# Reading an Antibody Interface on the S4 Domain of YaaA

The target is the S4 domain-containing protein YaaA. S4 domains are small folds best known for binding RNA. The binder is an antibody Fv, a heavy-chain variable domain paired with a light-chain one. Every structure and every binding effect below is computed; none is measured.

Target sequence: MIIIKYFTIVGDCITLGQFLKEESIVSSGGQAKFYLQDNPVTLNGALENRRGKKIRVGDHLLVDGQEYEFRRED

Starting heavy and light chains: VH: EVQLLESGGGLEQPGGSLRLSCVVSGFTFSKYMMNWVRQAPGKGLEWVAIIYPFGKRTYHADSVKGRFTISRDDSKNTLFLQMNNLRAEDTAVYYCTTYDPELRGGPLAFWGQGTLVTVSS VL: DIVMTQSPLSLPVSPGEPASISCRSTQSLSTSYGSRLDWYLQKPGQSPQLLIYLASNRASGVPDRFSGSGSGTYFTLKISRVEAEDFGVYYCVQNLGFLPTFGQGTKLEIK

Co-folded model of the target and the binder:
Amino acid sequence: MIIIKYFTIVGDCITLGQFLKEESIVSSGGQAKFYLQDNPVTLNGALENRRGKKIRVGDHLLVDGQEYEFRRED
Amino acid sequence: EVQLLESGGGLEQPGGSLRLSCVVSGFTFSKYMMNWVRQAPGKGLEWVAIIYPFGKRTYHADSVKGRFTISRDDSKNTLFLQMNNLRAEDTAVYYCTTYDPELRGGPLAFWGQGTLVTVSS
Amino acid sequence: DIVMTQSPLSLPVSPGEPASISCRSTQSLSTSYGSRLDWYLQKPGQSPQLLIYLASNRASGVPDRFSGSGSGTYFTLKISRVEAEDFGVYYCVQNLGFLPTFGQGTKLEIK
């Protein structure tokens, strides 16, 4: 059985850096930059290393082997 | 413009080895997760292995774990599958394939033409 | 593992007739943005080509006679009027995670 963590986006999107902070993977934007340099994150199958990248509802993110789905707060 | 070209297939005996290659063009290869998928003659598709950007993580299907190793050389835009201790059931066309990240969900949208591996005595 | 089961496994049809293929999964493929179910066509001697992604979205260049529907654990691919170039084997594929599993295939063949 595949286990996917769900993350609820407040508003239209969340940046990758903000996501990493909200998930307590990093503690600051500076740490997000370092983290992304050393830890490949993929968005919809390809590497994403820009902390300002906007993640939208329906995107499929992979962080250190953990898969995330993004859903809207309604 | 995207091209994936597999090579290295051939005839081998049980217990033998082969190394498959897939040369990629049309996108920044080093950024993509890459897969091998195989299809035995007259049969369906079976996922074989995946490799993450920079080779940080790999996963293999249980049927090939310990015998096959996926790898990549980003400087040559080339994906590899090292196949050891071959068995008759490994006979298949082997495809390299990857995602189109512009499509939500990241479906496997790009496929090579395949290379045939035949394992028989 | 998520098991994908297609029906029928063989579907004889005459050109000009409609066709319908179903696919079931052992686990829900629903997300808050559609279902992680893709459809492929493999024509004789060719590699698989993507037809439908997220259950209902046609890939680029796919004719509008192809449509996908369904959610949860049950999905359908329909061809409104089969053309000569549509014959081959159709696969449904889950991509709920990045490690896909494939249905066993449905062979669409001339009646």

Numbering runs sequentially along each chain, so it may differ from the usual antibody schemes.

The site mixes greasy and charged ground. In the starting model, the heavy-chain covers the target's stretch from T42 to L47 and reaches D64. The light-chain sits over V57 to H60 and the strand carrying E67, E69, F70 and R71, with I4 nearby. Each mutant below is compared with the parent sequence, meaning the best design so far. Try to predict each outcome from the chemistry before reading on.

## Light-chain Y33->W

Y33 lies in CDR-L1 and packs against the target's V57 and G58. The mutation exchanges one aromatic ring for a larger one.

The mutant is less likely to bind, by the model, so the parent sequence stays. W33 gets no reliable placement, and the contacts cannot say why. The extra bulk may fit poorly here.

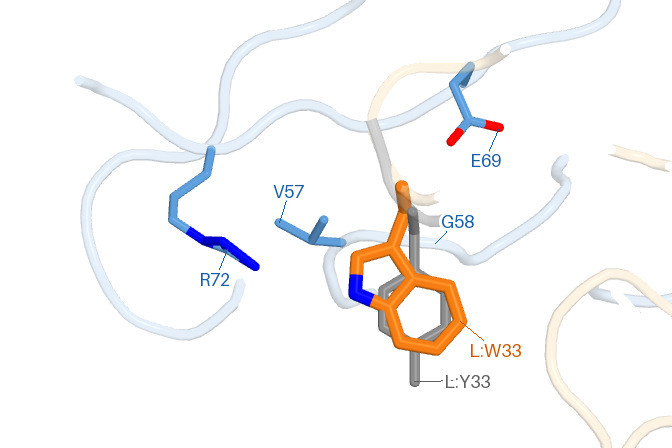
Light-chain Y33->W beside the target's V57, G58, E69 and R72; old side chain gray, new one orange, target residues blue. Here and below, any dashes link polar atoms that lie close in one sampled model; the discussion ignores those that don't recur across predictions.

## Heavy-chain R57->N/G106->V

R57, in CDR-H2, forms a salt bridge with the target's D64 and also hydrogen-bonds to that residue's backbone. G106, in CDR-H3, only just reaches N44. The first mutation swaps a long, charged side chain for a short, neutral one; the second adds a small greasy branch.

This mutant underperforms in silico by a wide margin, and the parent sequence is kept. Neither new residue is placed reliably. Losing the positive charge opposite D64 probably hurts, but the two mutations are not separated.

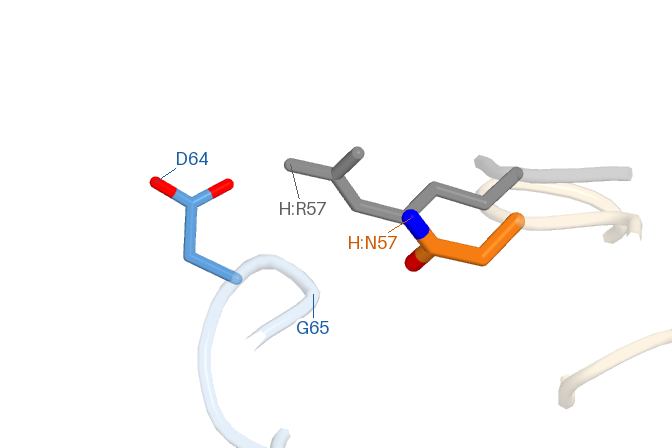
Heavy-chain R57->N near the target's D64 and G65.

## Light-chain L37->M

L37 belongs to CDR-L1 but has no steady contact with the target. Methionine is similar in size and also nonpolar.

The model sees practically no difference, and the parent sequence remains. M37 makes no steady contact either. A hydrogen bond from heavy-chain K56 to the backbone of the target's D38 disappears, with no visible effect on the ranking. A like-for-like swap away from the target would be expected to matter little.

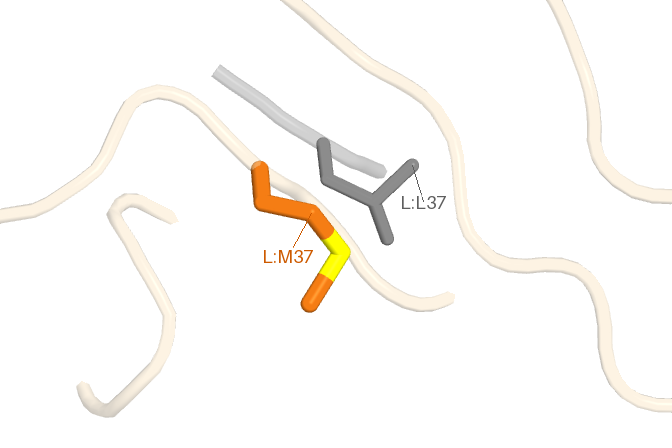
Light-chain L37->M, with no target residue close enough to be drawn.

## Light-chain G97->M

G97, in CDR-L3, makes only glancing contact with the target's I2, H60 and E67. Methionine gives this position a long, flexible, nonpolar side chain.

In silico the mutant performs on a par with the parent sequence, which is not replaced. M97 does settle against I2 and I4, yet this new greasy contact brings no predicted gain. The contacts alone don't explain why.

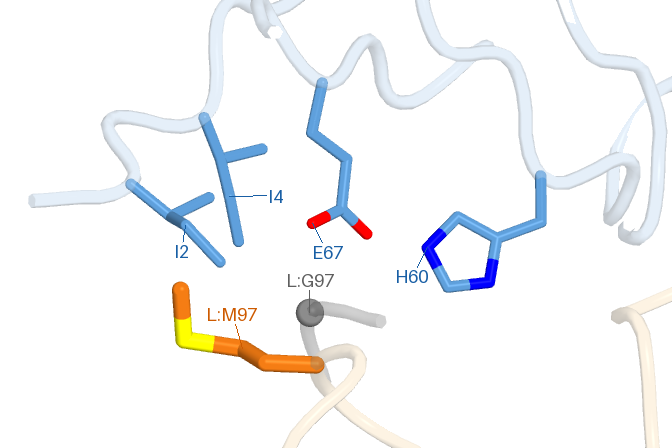
Light-chain G97->M beside the target's I2, I4, H60 and E67.

## Heavy-chain P101->Y

P101, in CDR-H3, rests against the target's N44 and A46. Tyrosine is much larger and brings a hydroxyl group.

By the model, the mutant is far less likely to bind; the parent sequence stands. Y101 has no dependable position, so its contacts cannot be read. A plausible reason is that the space beside N44 and A46 suits a compact residue better than a bulky ring.

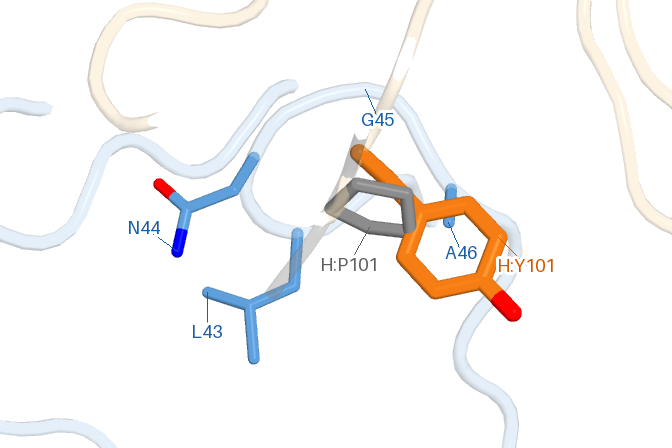
Heavy-chain P101->Y near the target's L43, N44, G45 and A46.

## Heavy-chain P53->F/G105->Y

P53, in CDR-H2, packs against the target's T42 and L47. G105, in CDR-H3, uses its own backbone to hydrogen-bond with N44. Both mutations put a large aromatic ring where a small residue was.

The pair underperforms in silico, and the parent sequence carries on. Neither ring is modelled with confidence. Crowding is a reasonable suspicion, though the result cannot be assigned to one position.

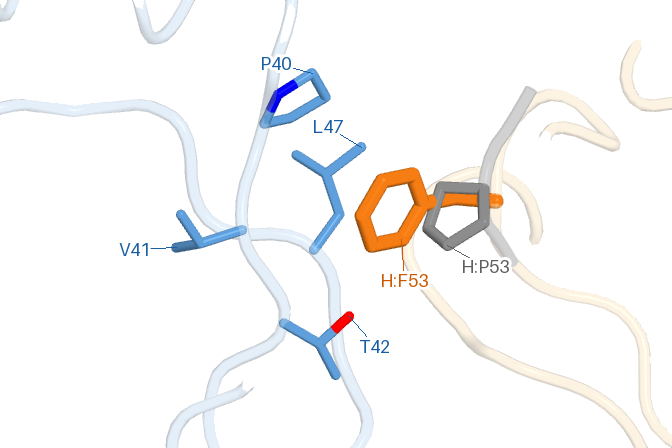
Heavy-chain P53->F near the target's P40, V41, T42 and L47.

## Light-chain R36->A

R36, in CDR-L1, forms a salt bridge with the target's E69, and it both hydrogen-bonds to and packs against H60. Alanine removes nearly all of that side chain.

The mutant is much less likely to bind, by the model, and is not carried forward. A36 has no trustworthy pose. The likely cause is the loss of the positive charge that faces E69.

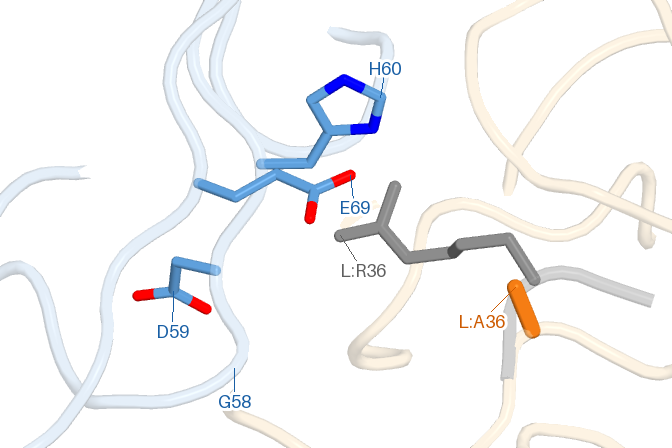
Light-chain R36->A beside the target's G58, D59, H60 and E69.

## Light-chain R36->M

The same arginine, with the same contacts to E69 and H60, now becomes methionine. This mutation restores much of the length but not the charge.

Again the mutant falls far behind the parent sequence in silico, and the parent is retained. M36 is not placed reliably. Length without charge appears not to be enough opposite E69.

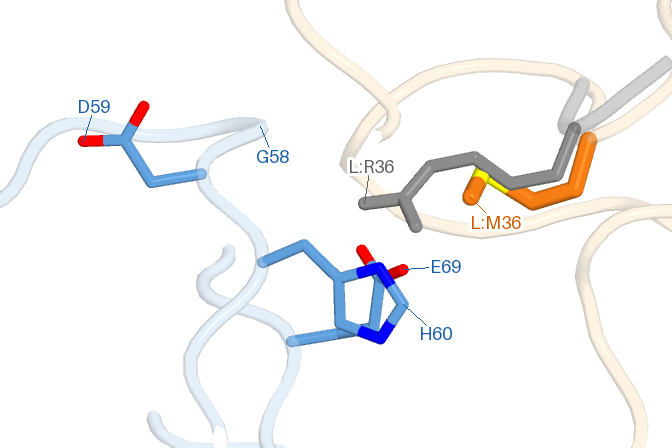
Light-chain R36->M laid onto the earlier design's pose, with the target's G58, D59, H60 and E69.

## Light-chain R36->G/L96->F/F98->W

Here R36 loses its whole side chain, while two CDR-L3 residues grow. L96 packs against the target's I4. F98 packs against N44, G45, H60 and L62, and its backbone hydrogen-bonds to E67.

The triple mutant is less likely to bind, by the model, so the parent sequence is unchanged. None of the three new residues has a reliable pose. Losing the charge at position 36 fits the result, but the larger rings may contribute too.

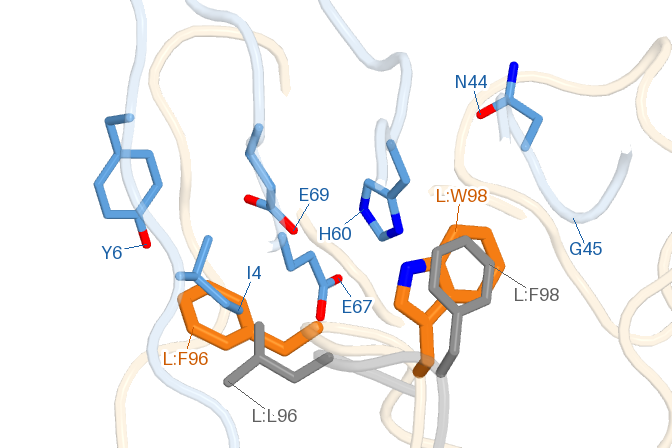
Light-chain F98->W and L96->F around the target's I4, Y6, N44, G45, H60, E67 and E69.

## Heavy-chain K31->E/F54->G/light-chain F98->I

K31, in CDR-H1, packs against the target's L47 and pairs with it backbone to backbone. F54, in CDR-H2, packs against the same leucine. Light-chain F98 holds the contacts just described. The mutations reverse a charge, delete a ring, and replace another ring with a branched aliphatic side chain.

This mutant underperforms in silico, and the parent sequence holds. No new residue is placed with confidence. Less greasy surface over the target is a likely factor, but the three effects cannot be divided.

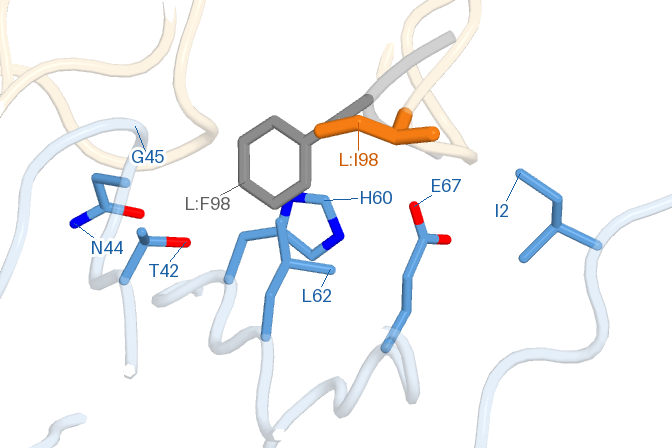
Light-chain F98->I near the target's I2, T42, N44, G45, H60, L62 and E67.

## Heavy-chain Y32->F

Y32, in CDR-H1, packs against the target's A46. The mutation keeps the ring and removes only the hydroxyl.

The model rates the two about equal, so the parent sequence stays in place. F32 still packs against A46. The ring probably does the work here, with the hydroxyl adding little.

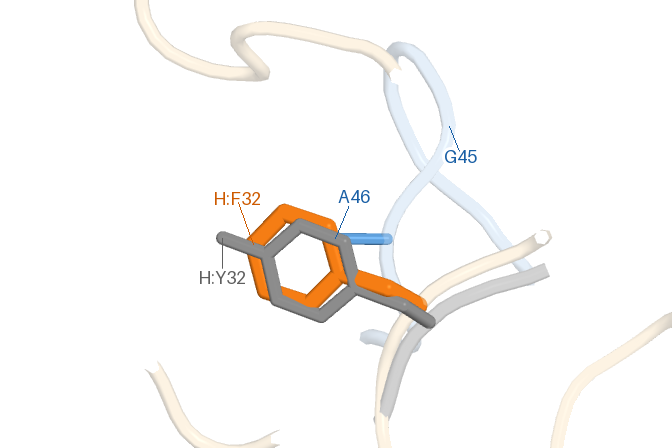
Heavy-chain Y32->F beside the target's G45 and A46.

## Light-chain T31->V/G34->V

Both positions are in CDR-L1. T31 packs against the target's E69, while G34 has no steady contact. Each becomes valine, a small, nonpolar, branched residue.

The mutant is far more likely to bind, by the model, and becomes the new parent sequence. V31 now packs against R71 and V34 against V57. Nearby, the hydrogen bond from light-chain S32 moves from the backbone of F70 to that of R72. Added nonpolar contact at V57 is a likely help, but the two valines are never tested apart.

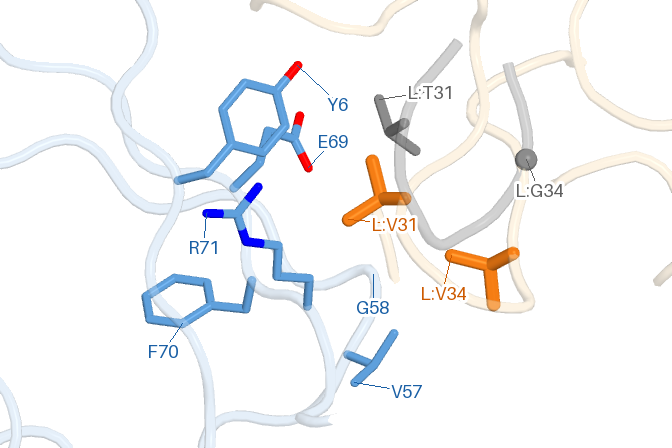
Light-chain T31->V and G34->V near the target's Y6, V57, G58, E69, F70 and R71.

## Heavy-chain Y32->H/Y99->N/light-chain V31->W

Heavy-chain Y32 packs against the target's A46, and Y99, in CDR-H3, against G45. Light-chain V31, one of the new valines, packs against R71. Two rings give way to more polar residues, and the valine becomes a large aromatic.

The mutant is far less likely to bind, by the model, and the valine parent sequence continues. H32 and N99 keep their contacts, and W31 even gains some, touching Y6, E69, F70 and R71 and hydrogen-bonding to the backbone of F70. Elsewhere, however, heavy-chain R57 loses its salt bridge and hydrogen bond to D64. That loss may explain the drop, though no single mutation can be blamed.

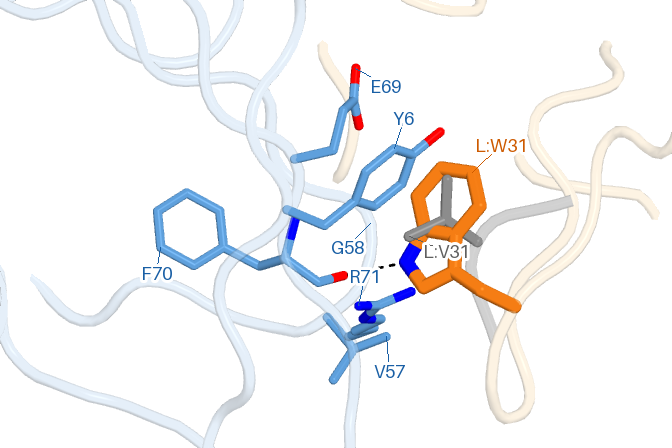
Light-chain V31->W near the target's Y6, V57, G58, E69, F70 and R71.

## Heavy-chain R57->Y

In the current parent sequence, R57 bridges to the target's D64, hydrogen-bonds to its backbone and packs against G65. Tyrosine gives up the charge but offers a ring and a hydroxyl.

The mutant outperforms the parent sequence in silico and replaces it. Y57 hydrogen-bonds to both the side chain and the backbone of D64, and packs against D64 and G65. Neighboring K56 now forms a salt bridge with D64, so a positive charge still answers the acid. That combination probably accounts for the gain.

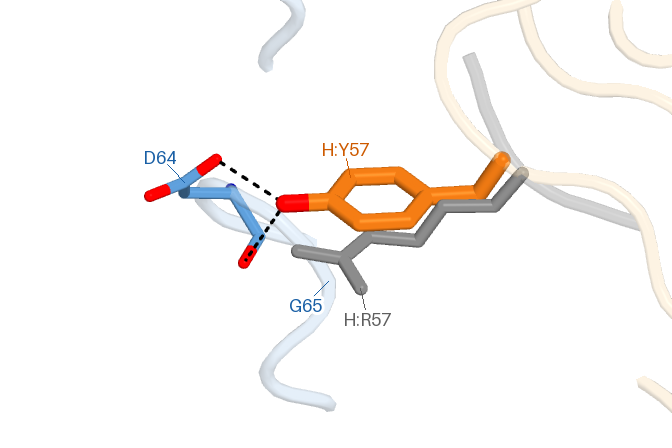
Heavy-chain R57->Y beside the target's D64 and G65.

## Light-chain R36->Y

R36 now hydrogen-bonds to the backbones of the target's G58 and D59, packs against H60 and E69, and keeps its salt bridge with E69. Tyrosine can still hydrogen-bond, but it carries no positive charge.

By the model, this mutant is far less likely to bind, and the parent sequence is kept. Y36 hydrogen-bonds to E69 and to the backbone of G58, and packs against G58 and H60. What is missing is the charge pairing with E69, the likeliest reason for the fall.

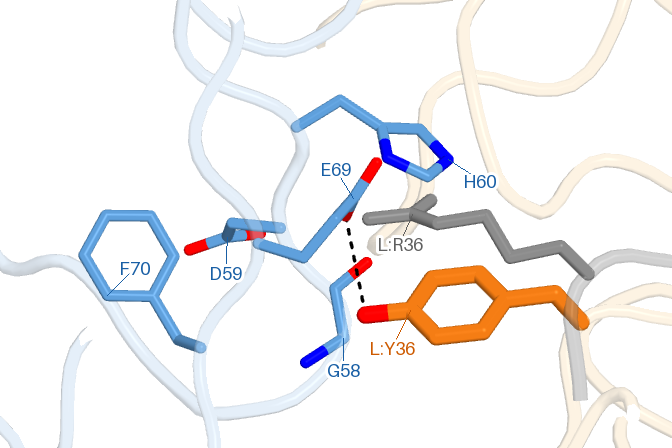
Light-chain R36->Y near the target's G58, D59, H60, E69 and F70.

## Heavy-chain Y52->F/R104->P/G106->L

Y52, in CDR-H2, packs against the target's L62. In CDR-H3, R104 hydrogen-bonds to the backbone of V57 and packs against G58 and D59, while G106 only grazes N44. The mutations drop a hydroxyl, trade a charged residue for a compact one, and add a greasy side chain.

The triple mutant outperforms in silico and becomes the parent sequence. F52 keeps its contact with L62, P104 has only slight contact, and L106 packs against N44 and H60. The new contact from L106 may help, but the three contributions remain unresolved.

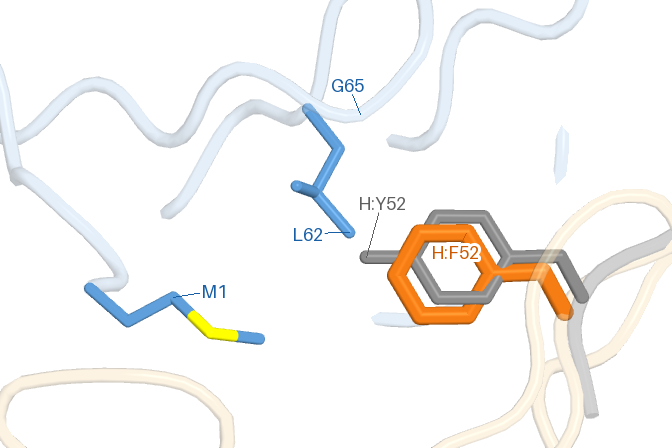
Heavy-chain Y52->F near the target's M1, L62 and G65.

## Heavy-chain Y57->L/P101->D/light-chain Y33->K

Heavy-chain Y57 holds D64 by hydrogen bonds and packs against D64 and G65. P101 packs against A46, and light-chain Y33 against V57 and R72. The mutations bring in a greasy residue, an acid and a base, respectively.

This mutant is far less likely to bind, by the model, so the parent sequence survives. L57 and K33 have no steady target contact, although D101 still touches A46. K56 also loses its salt bridge with D64. Leucine cannot replace tyrosine's hydrogen bonds, a probable part of the loss, but the other mutations may share it.

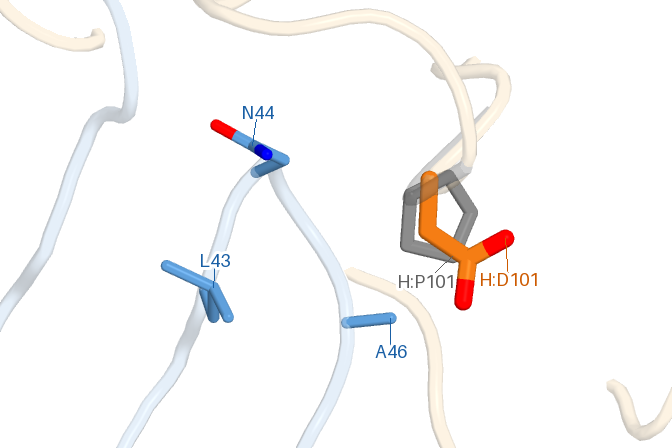
Heavy-chain P101->D near the target's L43, N44 and A46.

## The best design

The overall best is the mutant carrying heavy-chain Y52->F/R57->Y/R104->P/G106->L and light-chain T31->V/G34->V. The model ranks it far above the starting design.

Final heavy and light chains: VH: EVQLLESGGGLEQPGGSLRLSCVVSGFTFSKYMMNWVRQAPGKGLEWVAIIFPFGKYTYHADSVKGRFTISRDDSKNTLFLQMNNLRAEDTAVYYCTTYDPELPGLPLAFWGQGTLVTVSS VL: DIVMTQSPLSLPVSPGEPASISCRSTQSLSVSYVSRLDWYLQKPGQSPQLLIYLASNRASGVPDRFSGSGSGTYFTLKISRVEAEDFGVYYCVQNLGFLPTFGQGTKLEIK

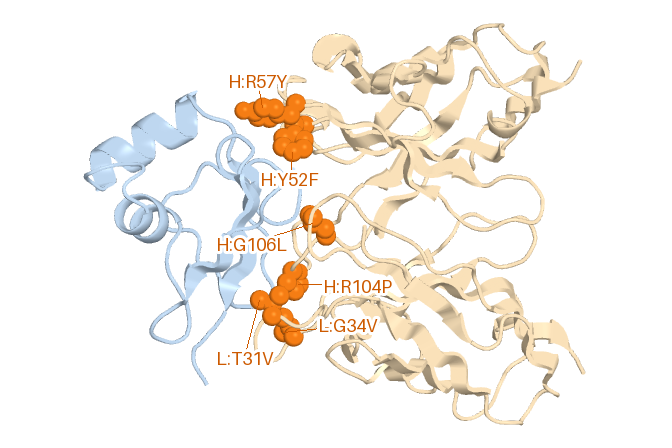
The whole final complex, target pale blue and binder pale orange, with side chains that differ from the start as orange spheres.

## What this target wants from a binder

The predictions favor matching the target's two acids with different chemistry. Opposite E69, light-chain position 36 should stay arginine: alanine, methionine and tyrosine each fail badly there on their own, and only arginine supplies the positive charge. Opposite D64, heavy-chain position 57 does best as tyrosine, with K56 close by to provide charge. Asparagine and leucine there appear only in losing combinations.

Around T42 to L47, the favored surface is compact and largely nonpolar. Heavy-chain P101 should remain small, since tyrosine alone is strongly disfavored. Position 32 needs a ring, but not necessarily its hydroxyl. P53 and F54 are best left alone, though their mutations were tested only in company.

On the light-chain, valines at 31 and 34 are favored as a pair, and Y33 should stay, since tryptophan alone is worse. F98 also looks worth keeping, with less certainty, because its replacements always came with other changes. Leucine at heavy-chain 106 belongs to a winning set, but its own share is unknown.

The main things to avoid are removing the charge facing E69, losing the hydrogen bonds to D64, and forcing large rings into tight places. More contact is not automatically better: light-chain M97 gains some without improving the predicted binding.